# Editing a helical minibinder against a Nitratidesulfovibrio hydrolase

Tryptophan is the signature residue of this site, recurring among prolines, arginines and a methionine. The target is a HAD-superfamily hydrolase (subfamily IA, variant 3) from Nitratidesulfovibrio, and the design is a 77-residue minibinder that meets it with two helices.

Target sequence: MPDVPSHPSSSTHDKVLLFDWGGTLMRSMPRWQGTSAGWTREEAIPHAPETLHCLATGWRMGLASNACESDEDPIRASLDTIGIGNLFEHIFTWRSVGSPKPWGPFWSHVLRNLKVAPARVVMVGDDWMGDVWGARQAGLCGVWFNPHSDEVREREGVRTIHDFRSLPDVLADLGF

Starting design: QESYEEMKKEFMDAPEAEFQESFRKIAAAFRAYMIEKGGLSAAEAEEKFREMKREIRQDYREDEEEEFEDEMERREQ

A model of the two together, with the target as the first chain:
Amino acid sequence: MPDVPSHPSSSTHDKVLLFDWGGTLMRSMPRWQGTSAGWTREEAIPHAPETLHCLATGWRMGLASNACESDEDPIRASLDTIGIGNLFEHIFTWRSVGSPKPWGPFWSHVLRNLKVAPARVVMVGDDWMGDVWGARQAGLCGVWFNPHSDEVREREGVRTIHDFRSLPDVLADLGF
Amino acid sequence: QESYEEMKKEFMDAPEAEFQESFRKIAAAFRAYMIEKGGLSAAEAEEKFREMKREIRQDYREDEEEEFEDEMERREQ
């Protein structure tokens, strides 16, 4: 009998989802009453974990963050608190790359490591200029995560979601 | 009725605000990074930040102005 591949991502997936971290996958929440103003906790953006788990069967995944002070291990540990740390093949940060979004050297480094055509990569983020416009300048597709208003931006290679449950549908609209 | 230039100015308010907010988020971290890892003085780090910001601003504004022109063409049809 022919062998079944040893894991799902061993197929020839030539498409990659990149996600921003803060404001896209996780958010800070006020803790219930404390003696110190400003105490927060981190929690998942609604529907992001289950959506990513569904998409991971057909997509490679990476993080693309302007985190400057955190190493990869603490970031992966944080993602593990919401059940998604093991989905990320790469964690690209300003710290590890040496350049921030939307600056070109960041995207060049990312593309060199992903080894797929830029048009097969989709950047998902809440920062229009830093994430979406920046990704487009490097030839990636973009999805603007806008949870704060009903504004929609649709341009070549760009779609908008207000809720992660819409992500699979807009990826299909982009031709994936 | 607004003139073309007034409409363009109003259109560009949001892109400009978005640009400023994006760079505000990274400003302190960028300066600290350039000093600590890049070996720059505070003045050199500030100049490097301004150079990067200017470069990105120029490209971003040009692209958004092109989007404004495309939107005006769509509204004229």
């Amino acid at each position: 009998m022919p062998d079944v591949p040893s894991h799902p991502s061993s197929s020839t997936h030539d498409k990659v989802l990149l996600f921003d971290w803060g404001g896209t996958l996780m958010r800070s929440m006020p803790r219930w009453q404390g003696t110190s103003a400003g105490w927060t906790r981190e929690e998942a953006i609604p529907h992001a974990p289950e959506t990513l788990h569904c998409l991971a069967t057909g997509w490679r995944m990476g993080l693309a963050s302007n985190a400057c002070e955190s190493d990869e291990d603490p970031i992966r540990a944080s993602l593990d608190t919401i059940g998604i740390g093991n989905l990320f093949e790469h964690i690209f940060t300003w710290r590890s790359v040496g350049s921030p979004k939307p600056w070109g050297p960041f995207w060049s480094h990312v593309l060199r490591n992903l080894k797929v055509a830029p048009a097969r990569v989709v950047m998902v983020g809440d920062d229009w200029m830093g994430d979406v416009w920046g990704a487009r300048q490097a030839g990636l597709c973009g999805v603007w995560f806008n949870p704060h208003s009903d504004e929609v931006r649709e341009r070549e290679g760009v779609r908008t979601i207000h809720d992660f449950r819409s992500l699979p549908d807009v990826l299909a609209d982009l031709g994936f | 009725q607004e003139s073309y230039e007034e409409m363009k100015k109003e259109f560009m308010d949001a892109p400009e605000a978005e640009f400023q907010e994006s760079f505000r988020k990274i400003a302190a971290a960028f300066r600290a990074y350039m000093i600590e890892k890049g070996g720059l003085s505070a003045a050199e780090a500030e100049e490097k930040f301004r150079e990067m910001k200017r470069e990105i601003r120029q490209d971003y504004r040009e692209d958004e102005e092109e989007e404004f022109e495309d939107e005006m063409e769509r509204r004229e049809q």

Every structure and binding effect described here is computed, not measured. Each mutant is made from the best design so far and compared with it, and its edits are carried forward only where stated. Residues numbered above 77 belong to the target; all others are the binder's unless marked otherwise.

## 1. F30Y and E64S

Binder Phe30, in helix 1, rests on target Trp94, while Glu64, in helix 2, forms a salt bridge with Arg155. Predicted binding after F30Y and E64S is about the same. Tyr30 only grazes Trp94 and Ser64 has no lasting partner, which suggests that this salt bridge is dispensable.

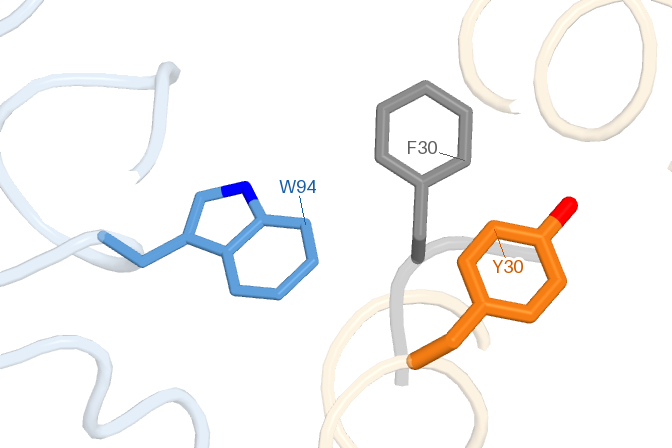
F30Y beside target Trp94, with the old side chain gray, the new one orange and target residues blue. Dashes in these pictures mark polar contacts in a single prediction; only those that persist from model to model count as bonds in the text.

## 2. D59P and E64R

Both edits fall in helix 2, where Asp59 lies against target Trp133 and Glu64 pairs with Arg155. In the prediction, this pair roughly matches the starting design. Pro59 keeps the Trp133 contact, and Arg64 sits near the like charges of Arg153 and Arg155. Binder Asp63 trades its hydrogen bonds for packing on Trp133 and a salt bridge to Arg155, possibly offsetting the charge reversal.

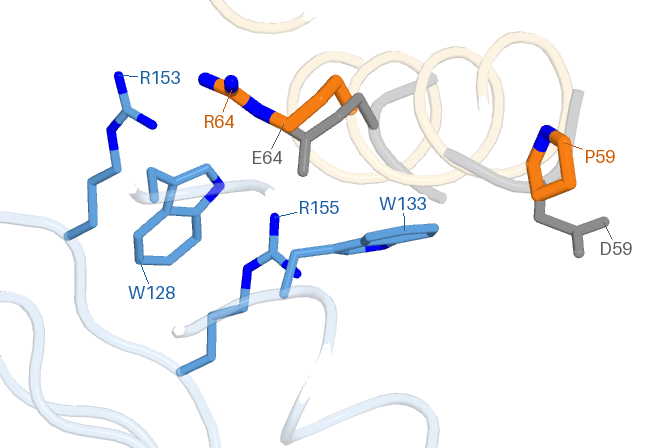
D59P and E64R with target Trp128, Trp133, Arg153 and Arg155.

## 3. E55Q and Y60F

In helix 2, Glu55 brushes target Trp103, while Tyr60 nestles among Trp128, Met129 and Trp133 and hydrogen-bonds to Trp128. Built into the starting design, E55Q and Y60F roughly preserve modelled binding. Gln55 makes no persistent contact. Phe60 loses the hydrogen bond but keeps the packing, so the ring appears to matter more than its hydroxyl.

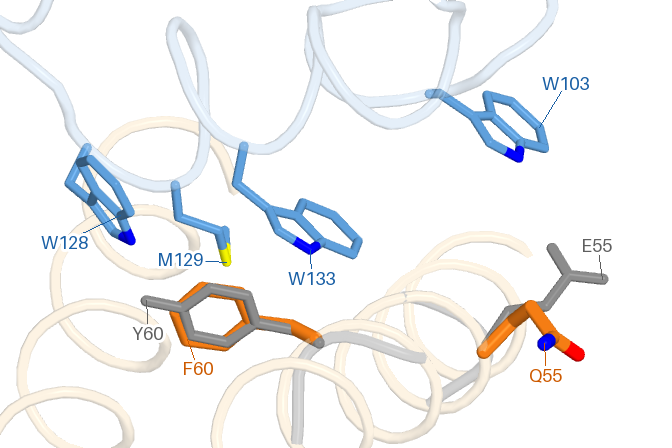
E55Q and Y60F with target Trp103, Trp128, Met129 and Trp133.

## 4. A14R and F30Y

In helix 1, Ala14 has no regular target partner and Phe30 leans on Trp94. The A14R and F30Y form is predicted to perform better than the starting design, and both edits are carried forward. Tyr30 still meets Trp94, and Arg14 now lies against target Arg153 despite the positive charge there and on Arg155. Arginines can stack through their flat guanidinium groups, which may explain the gain. The neutral result with F30Y in mutant 1 points toward Arg14, although neither edit is tested alone.

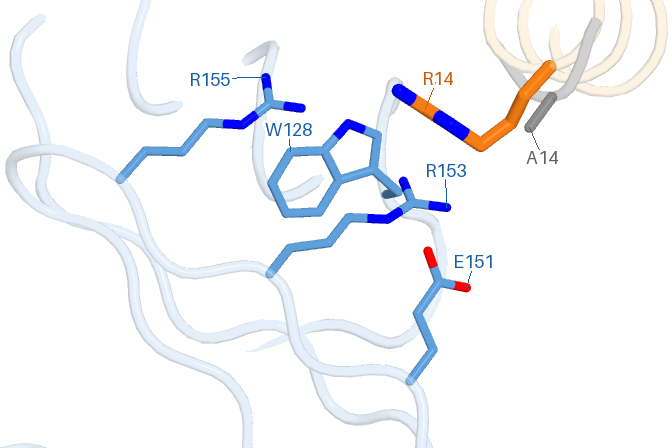
A14R with target Trp128, Glu151, Arg153 and Arg155.

## 5. R14H and E67K

Binder Arg14 lies on target Arg153, and Glu67, in helix 2, both packs and pairs with Arg155. The computation for R14H and E67K gives weaker binding. His14 scarcely reaches Arg153, and Lys67 holds no contact. Either the shorter side chain at 14 or the reversed charge at 67 could be responsible.

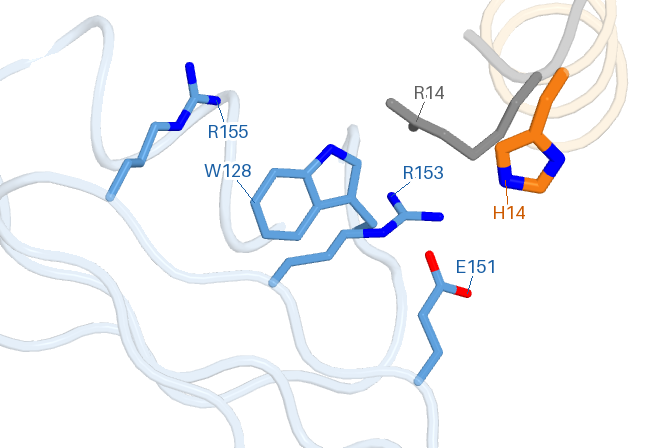
R14H with target Trp128, Glu151, Arg153 and Arg155.

## 6. E18D and D59Q

Glu18, in helix 1, forms a salt bridge with target Arg153, and Asp59 rests on Trp133. Expected binding after E18D and D59Q is essentially unchanged. Asp18 retains the bridge and also meets Trp128, while Gln59 stays on Trp133. Both replacements seem able to do the original residues' jobs.

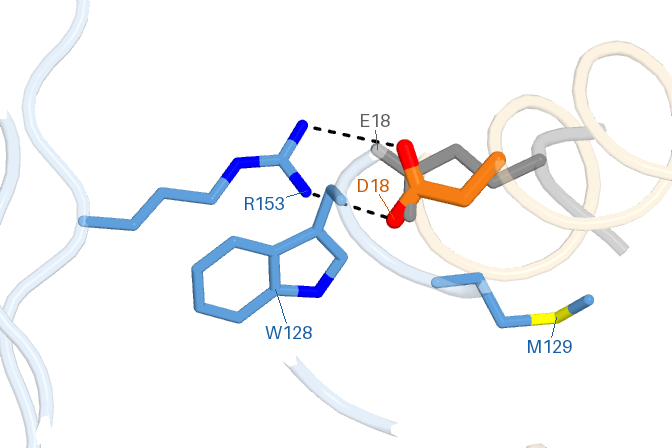
E18D with target Trp128, Met129 and Arg153.

## 7. D59M and Y60I

Binder Asp59 touches target Trp133, and the neighbouring Tyr60 ring spans Trp128, Met129 and Trp133. As modelled, the D59M and Y60I pair falls far short of the best design so far. Met59 remains on Trp133, but Ile60 loses Trp128 entirely, and binder Phe19 leaves Met129. Since position 59 accepts proline and glutamine, the likelier cause is that a compact, branched isoleucine cannot cover the surface a ring does.

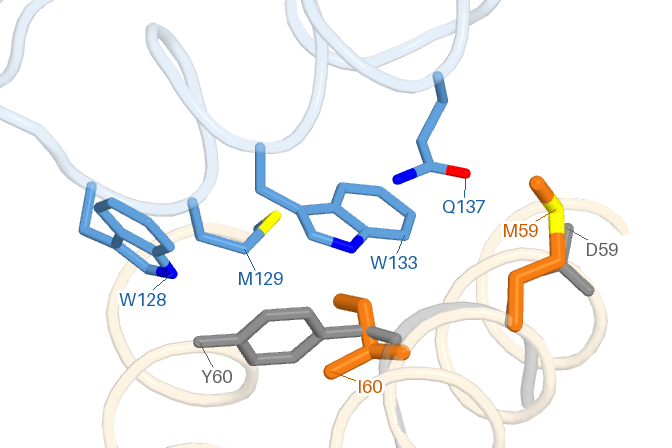
D59M and Y60I with target Trp128, Met129, Trp133 and Gln137.

## 8. E18D and D63L

Binder Glu18 pairs with target Arg153, and Asp63, in helix 2, hydrogen-bonds to Trp133. Introduced together, E18D and D63L loosen predicted binding. Asp18 behaves as in mutant 6, which directs suspicion to Leu63. It replaces the hydrogen bond with nonpolar packing, and binder Ile56 loses touch with Trp133. Position 63 may need a polar partner, whether through this bond or the salt bridge of mutant 2.

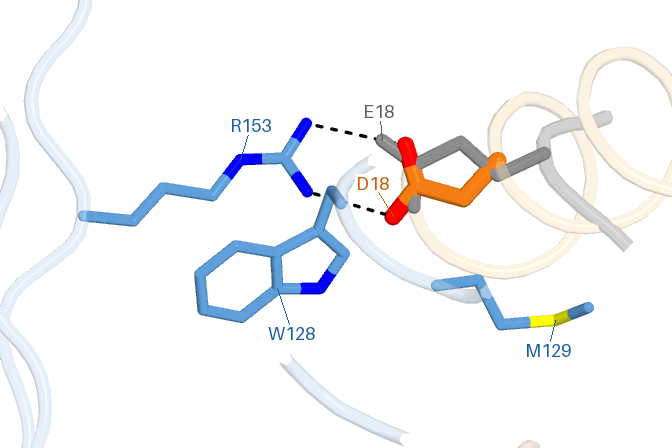
E18D beside target Trp128, Met129 and Arg153.

## 9. K48M and Y60W

Lys48, in helix 2, has no stable contact in the best design so far, whereas Tyr60 engages target Trp128, Met129 and Trp133. The K48M and Y60W form is predicted to perform worse. Met48 remains unengaged, and Trp60 keeps the packing partners without the hydrogen bond. Phenylalanine also lacks that bond at no evident cost, so the indole's bulk is a more plausible cause. Binder Arg14 also shifts from packing on Arg153 to pairing with Glu151.

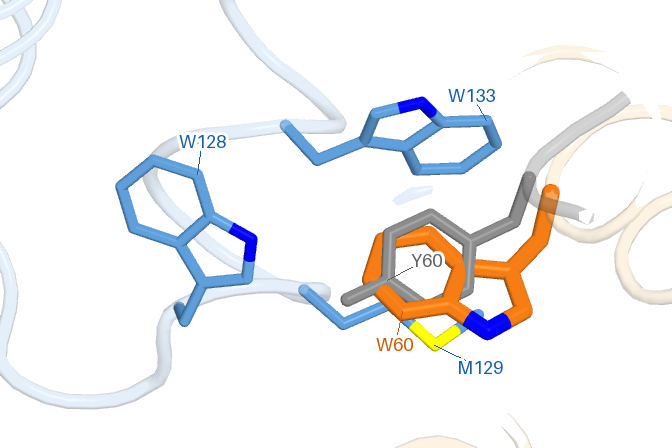
Y60W with target Trp128, Met129 and Trp133.

## 10. E36D and Y60F

Glu36, late in helix 1, forms a salt bridge with target Arg95, and Tyr60 hydrogen-bonds to Trp128. Computed binding for E36D and Y60F is about level with the best design so far. The shorter Asp36 lets go of Arg95, while Phe60 again covers Trp128, Met129 and Trp133. Neither polar interaction appears essential.

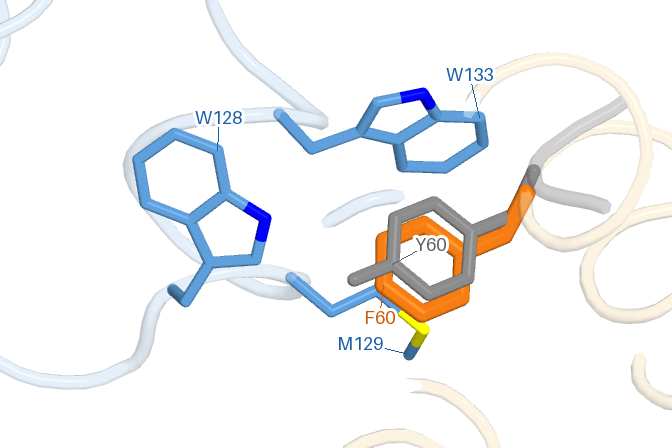
Y60F with target Trp128, Met129 and Trp133.

## 11. K37H and E67A

Lys37, in the binder's loop, sits near the like charge of target Arg95, and Glu67 pairs with Arg155. Predicted binding after K37H and E67A is much the same. His37 has no settled contact and Ala67 only skims Arg155, while binder Tyr30 gains Pro100 and Tyr33 hydrogen-bonds to the Arg95 backbone. The Glu67 bridge is either minor or balanced by these gains.

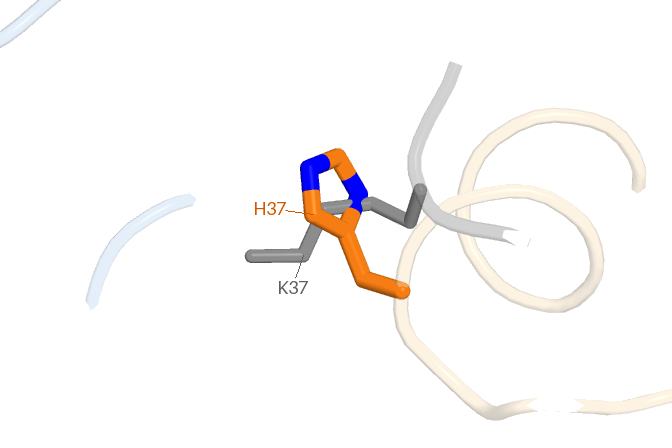
K37H, with the old binder laid onto the new pose and no target residue close enough to draw.

## 12. E18G and M52Y

Binder Glu18 bridges to target Arg153, and Met52, in helix 2, lies on Trp103. In the prediction, the E18G and M52Y pair underperforms the best design so far. Tyr52 keeps Trp103 and adds a hydrogen bond to its backbone, but Gly18 contacts nothing steadily, and Arg14 moves off Arg153 toward Glu151. An acid at 18 may help the two arginines stay together, though a cost from the larger Tyr52 cannot be excluded.

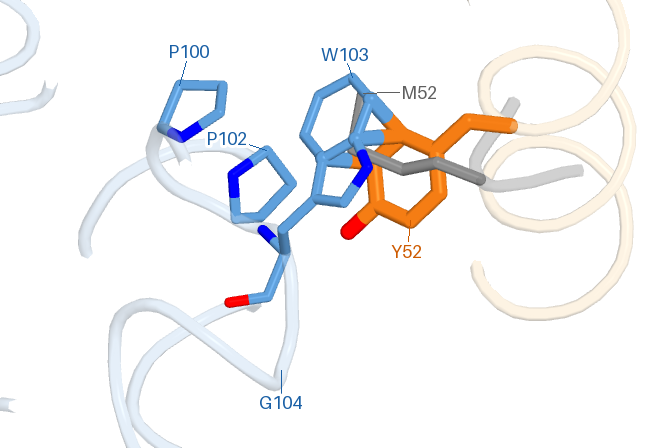
M52Y with target Pro100, Pro102, Trp103 and Gly104.

## 13. R14Y and I56V

Binder Arg14 rests on target Arg153, and Ile56, in helix 2, fits among Pro102, Met129 and Trp133. Placed in the best design so far, R14Y and I56V weaken modelled binding. Tyr14 packs against Arg153 and hydrogen-bonds to it, but Val56 retains only Trp133, and binder Ile26 leaves Trp94. Valine, one carbon smaller, may underfill this hydrophobic patch, although the edits cannot be separated.

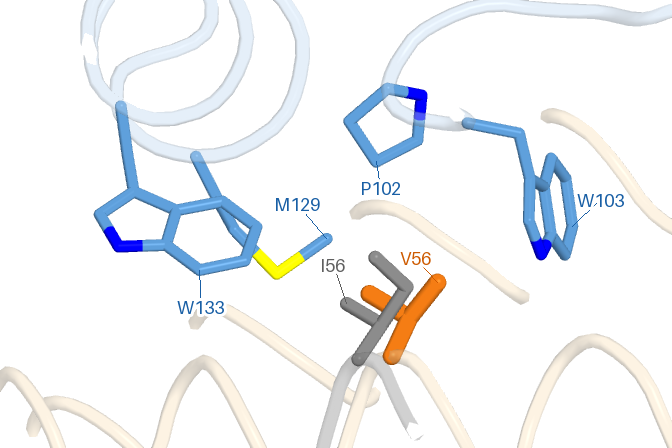
I56V with target Pro102, Trp103, Met129 and Trp133.

## 14. R14I and Y30H

These edits replace Arg14, which lies on target Arg153, and Tyr30, which lies on Trp94. The R14I and Y30H form is predicted to perform far worse. The binder cannot be placed reliably on the target, so no contacts are available to explain the result or assign it to either edit.

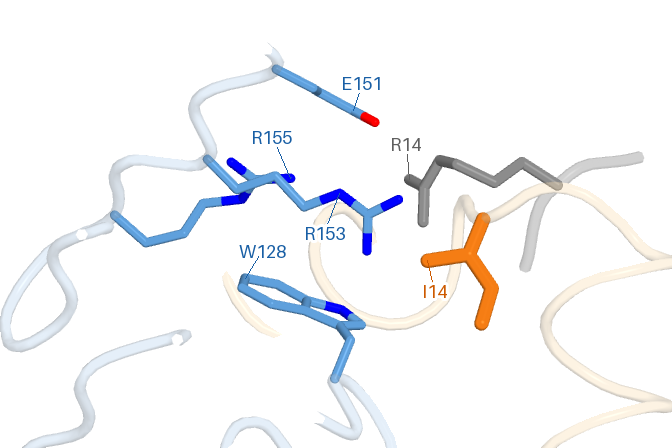
R14I with target Trp128, Glu151, Arg153 and Arg155.

## 15. R14F and E64D

Binder Arg14 and Glu64 engage target Arg153 and Arg155, respectively. The computation for R14F and E64D gives much weaker binding. Phe14 settles on Met129 instead of Arg153, Asp64 hardly reaches Arg155, and binder Ile26 moves from Trp94 to target Asn66 and Pro100. Because position 64 tolerates serine and arginine in earlier mutants, a plausible reading is that Phe14 seeks hydrophobic surface and displaces helix 1.

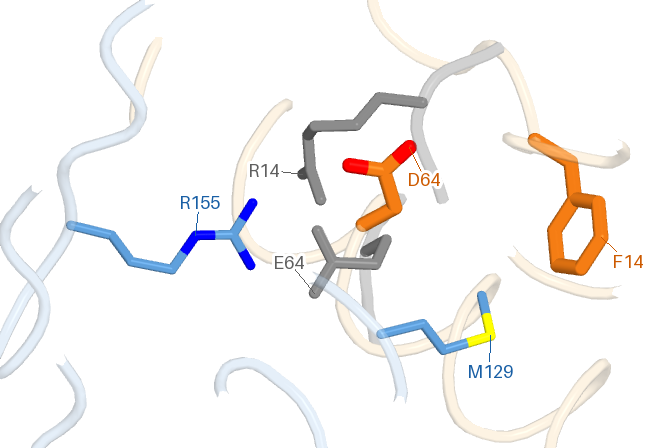
R14F and E64D with target Met129 and Arg155, the old binder laid onto the new pose.

## 16. Y33N and I56E

Tyr33, in helix 1, covers target Cys68 and Trp94, while Ile56 contacts Pro102, Met129 and Trp133. Expected binding after Y33N and I56E is weaker. Asn33 makes only glancing contact with Trp94 and Gly98, and Glu56 gives up the isoleucine's partners to pack and hydrogen-bond with Trp103. Both edits put polar groups where nonpolar surfaces met, so both may contribute.

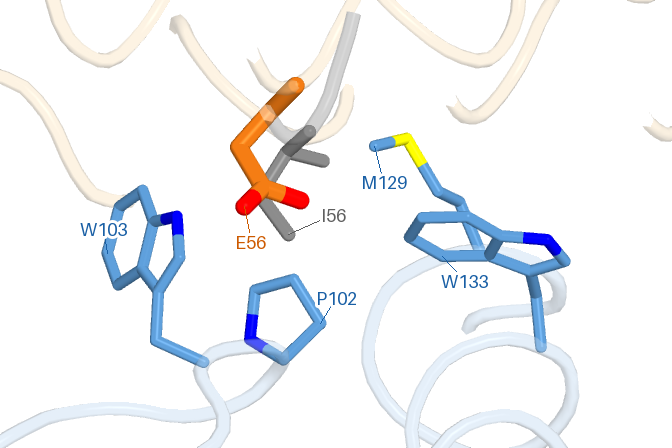
I56E with target Pro102, Trp103, Met129 and Trp133.

## 17. A29G and E36R

In helix 1, Ala29 sits against target Trp94 and Glu36 pairs with Arg95. As modelled, the A29G and E36R pair outperforms the best design so far, and both edits are carried forward. The local contacts do not explain this: Gly29 only brushes target Cys68 and Trp94, and Arg36 faces a like charge in Arg95. Elsewhere, binder Lys25 gains a salt bridge to Asp127, Glu55 hydrogen-bonds to Trp103 and Lys37 moves away from Arg95, while some packing on Met129 and Trp133 is lost. The binder may therefore seat itself a little differently.

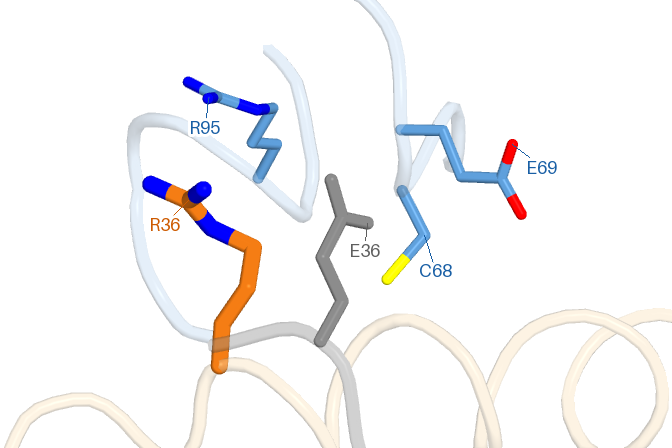
E36R with target Cys68, Glu69 and Arg95.

## 18. R14K and Y33K

Binder Arg14 still lies on target Arg153, and Tyr33 on target Cys68 and Trp94. Engineered into the best design so far, R14K and Y33K loosen predicted binding. Lys14 pairs with Glu151 but stays near the charge of Arg153 without packing on it, and Lys33 merely grazes target Glu69 and Arg95. Each edit replaces a flat group with a flexible chain, and either loss of packing could account for the result.

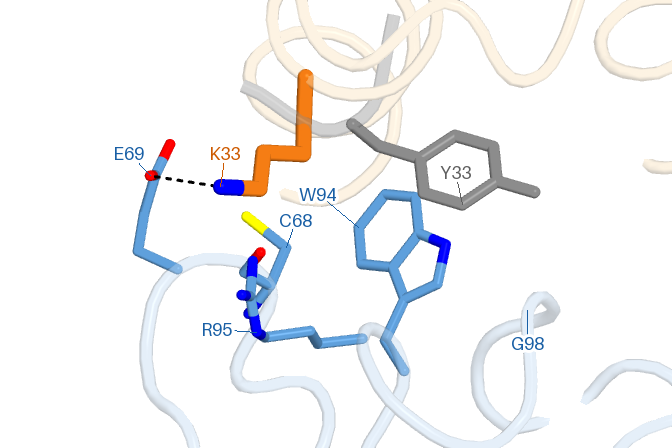
Y33K with target Cys68, Glu69, Trp94, Arg95 and Gly98.

## The final design

The best design overall is mutant 17, which carries A14R, A29G, F30Y and E36R. It is predicted to bind far better than the starting design, and its interface is modelled with confidence.

Final sequence: QESYEEMKKEFMDRPEAEFQESFRKIAAGYRAYMIRKGGLSAAEAEEKFREMKREIRQDYREDEEEEFEDEMERREQ

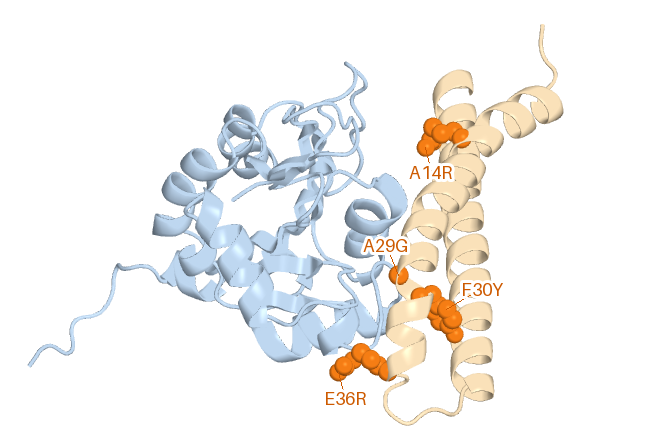
The final complex, with the target pale blue, the binder pale orange and the side chains that differ from the start as orange spheres.

## What this target wants from a binder

The predictions favor good coverage of the target's tryptophans and Met129, though paired edits make each positional preference an inference. In helix 2, position 60 suits tyrosine or phenylalanine across Trp128, Met129 and Trp133. Position 56 suits isoleucine against Pro102 and Met129, and position 63 an aspartate beside Trp133. In helix 1, the favored designs surround Trp94 with Ile26 and aromatic rings at 30 and 33.

At target Arg153, the predictions favor arginine at 14 together with glutamate or aspartate at 18. Every mutant that replaces Arg14 fares worse, even with lysine. Gly29 and Arg36 are favored as a pair, while position 59 is permissive, and the salt bridge from either 64 or 67 to Arg155 appears expendable.

The changes to avoid, as predicted, are isoleucine or tryptophan at 60, a smaller or charged residue at 56, leucine at 63, glycine at 18, and loss of Arg14 or the ring at 33. On this surface, preserved packing appears to be a better guide than charge matching alone.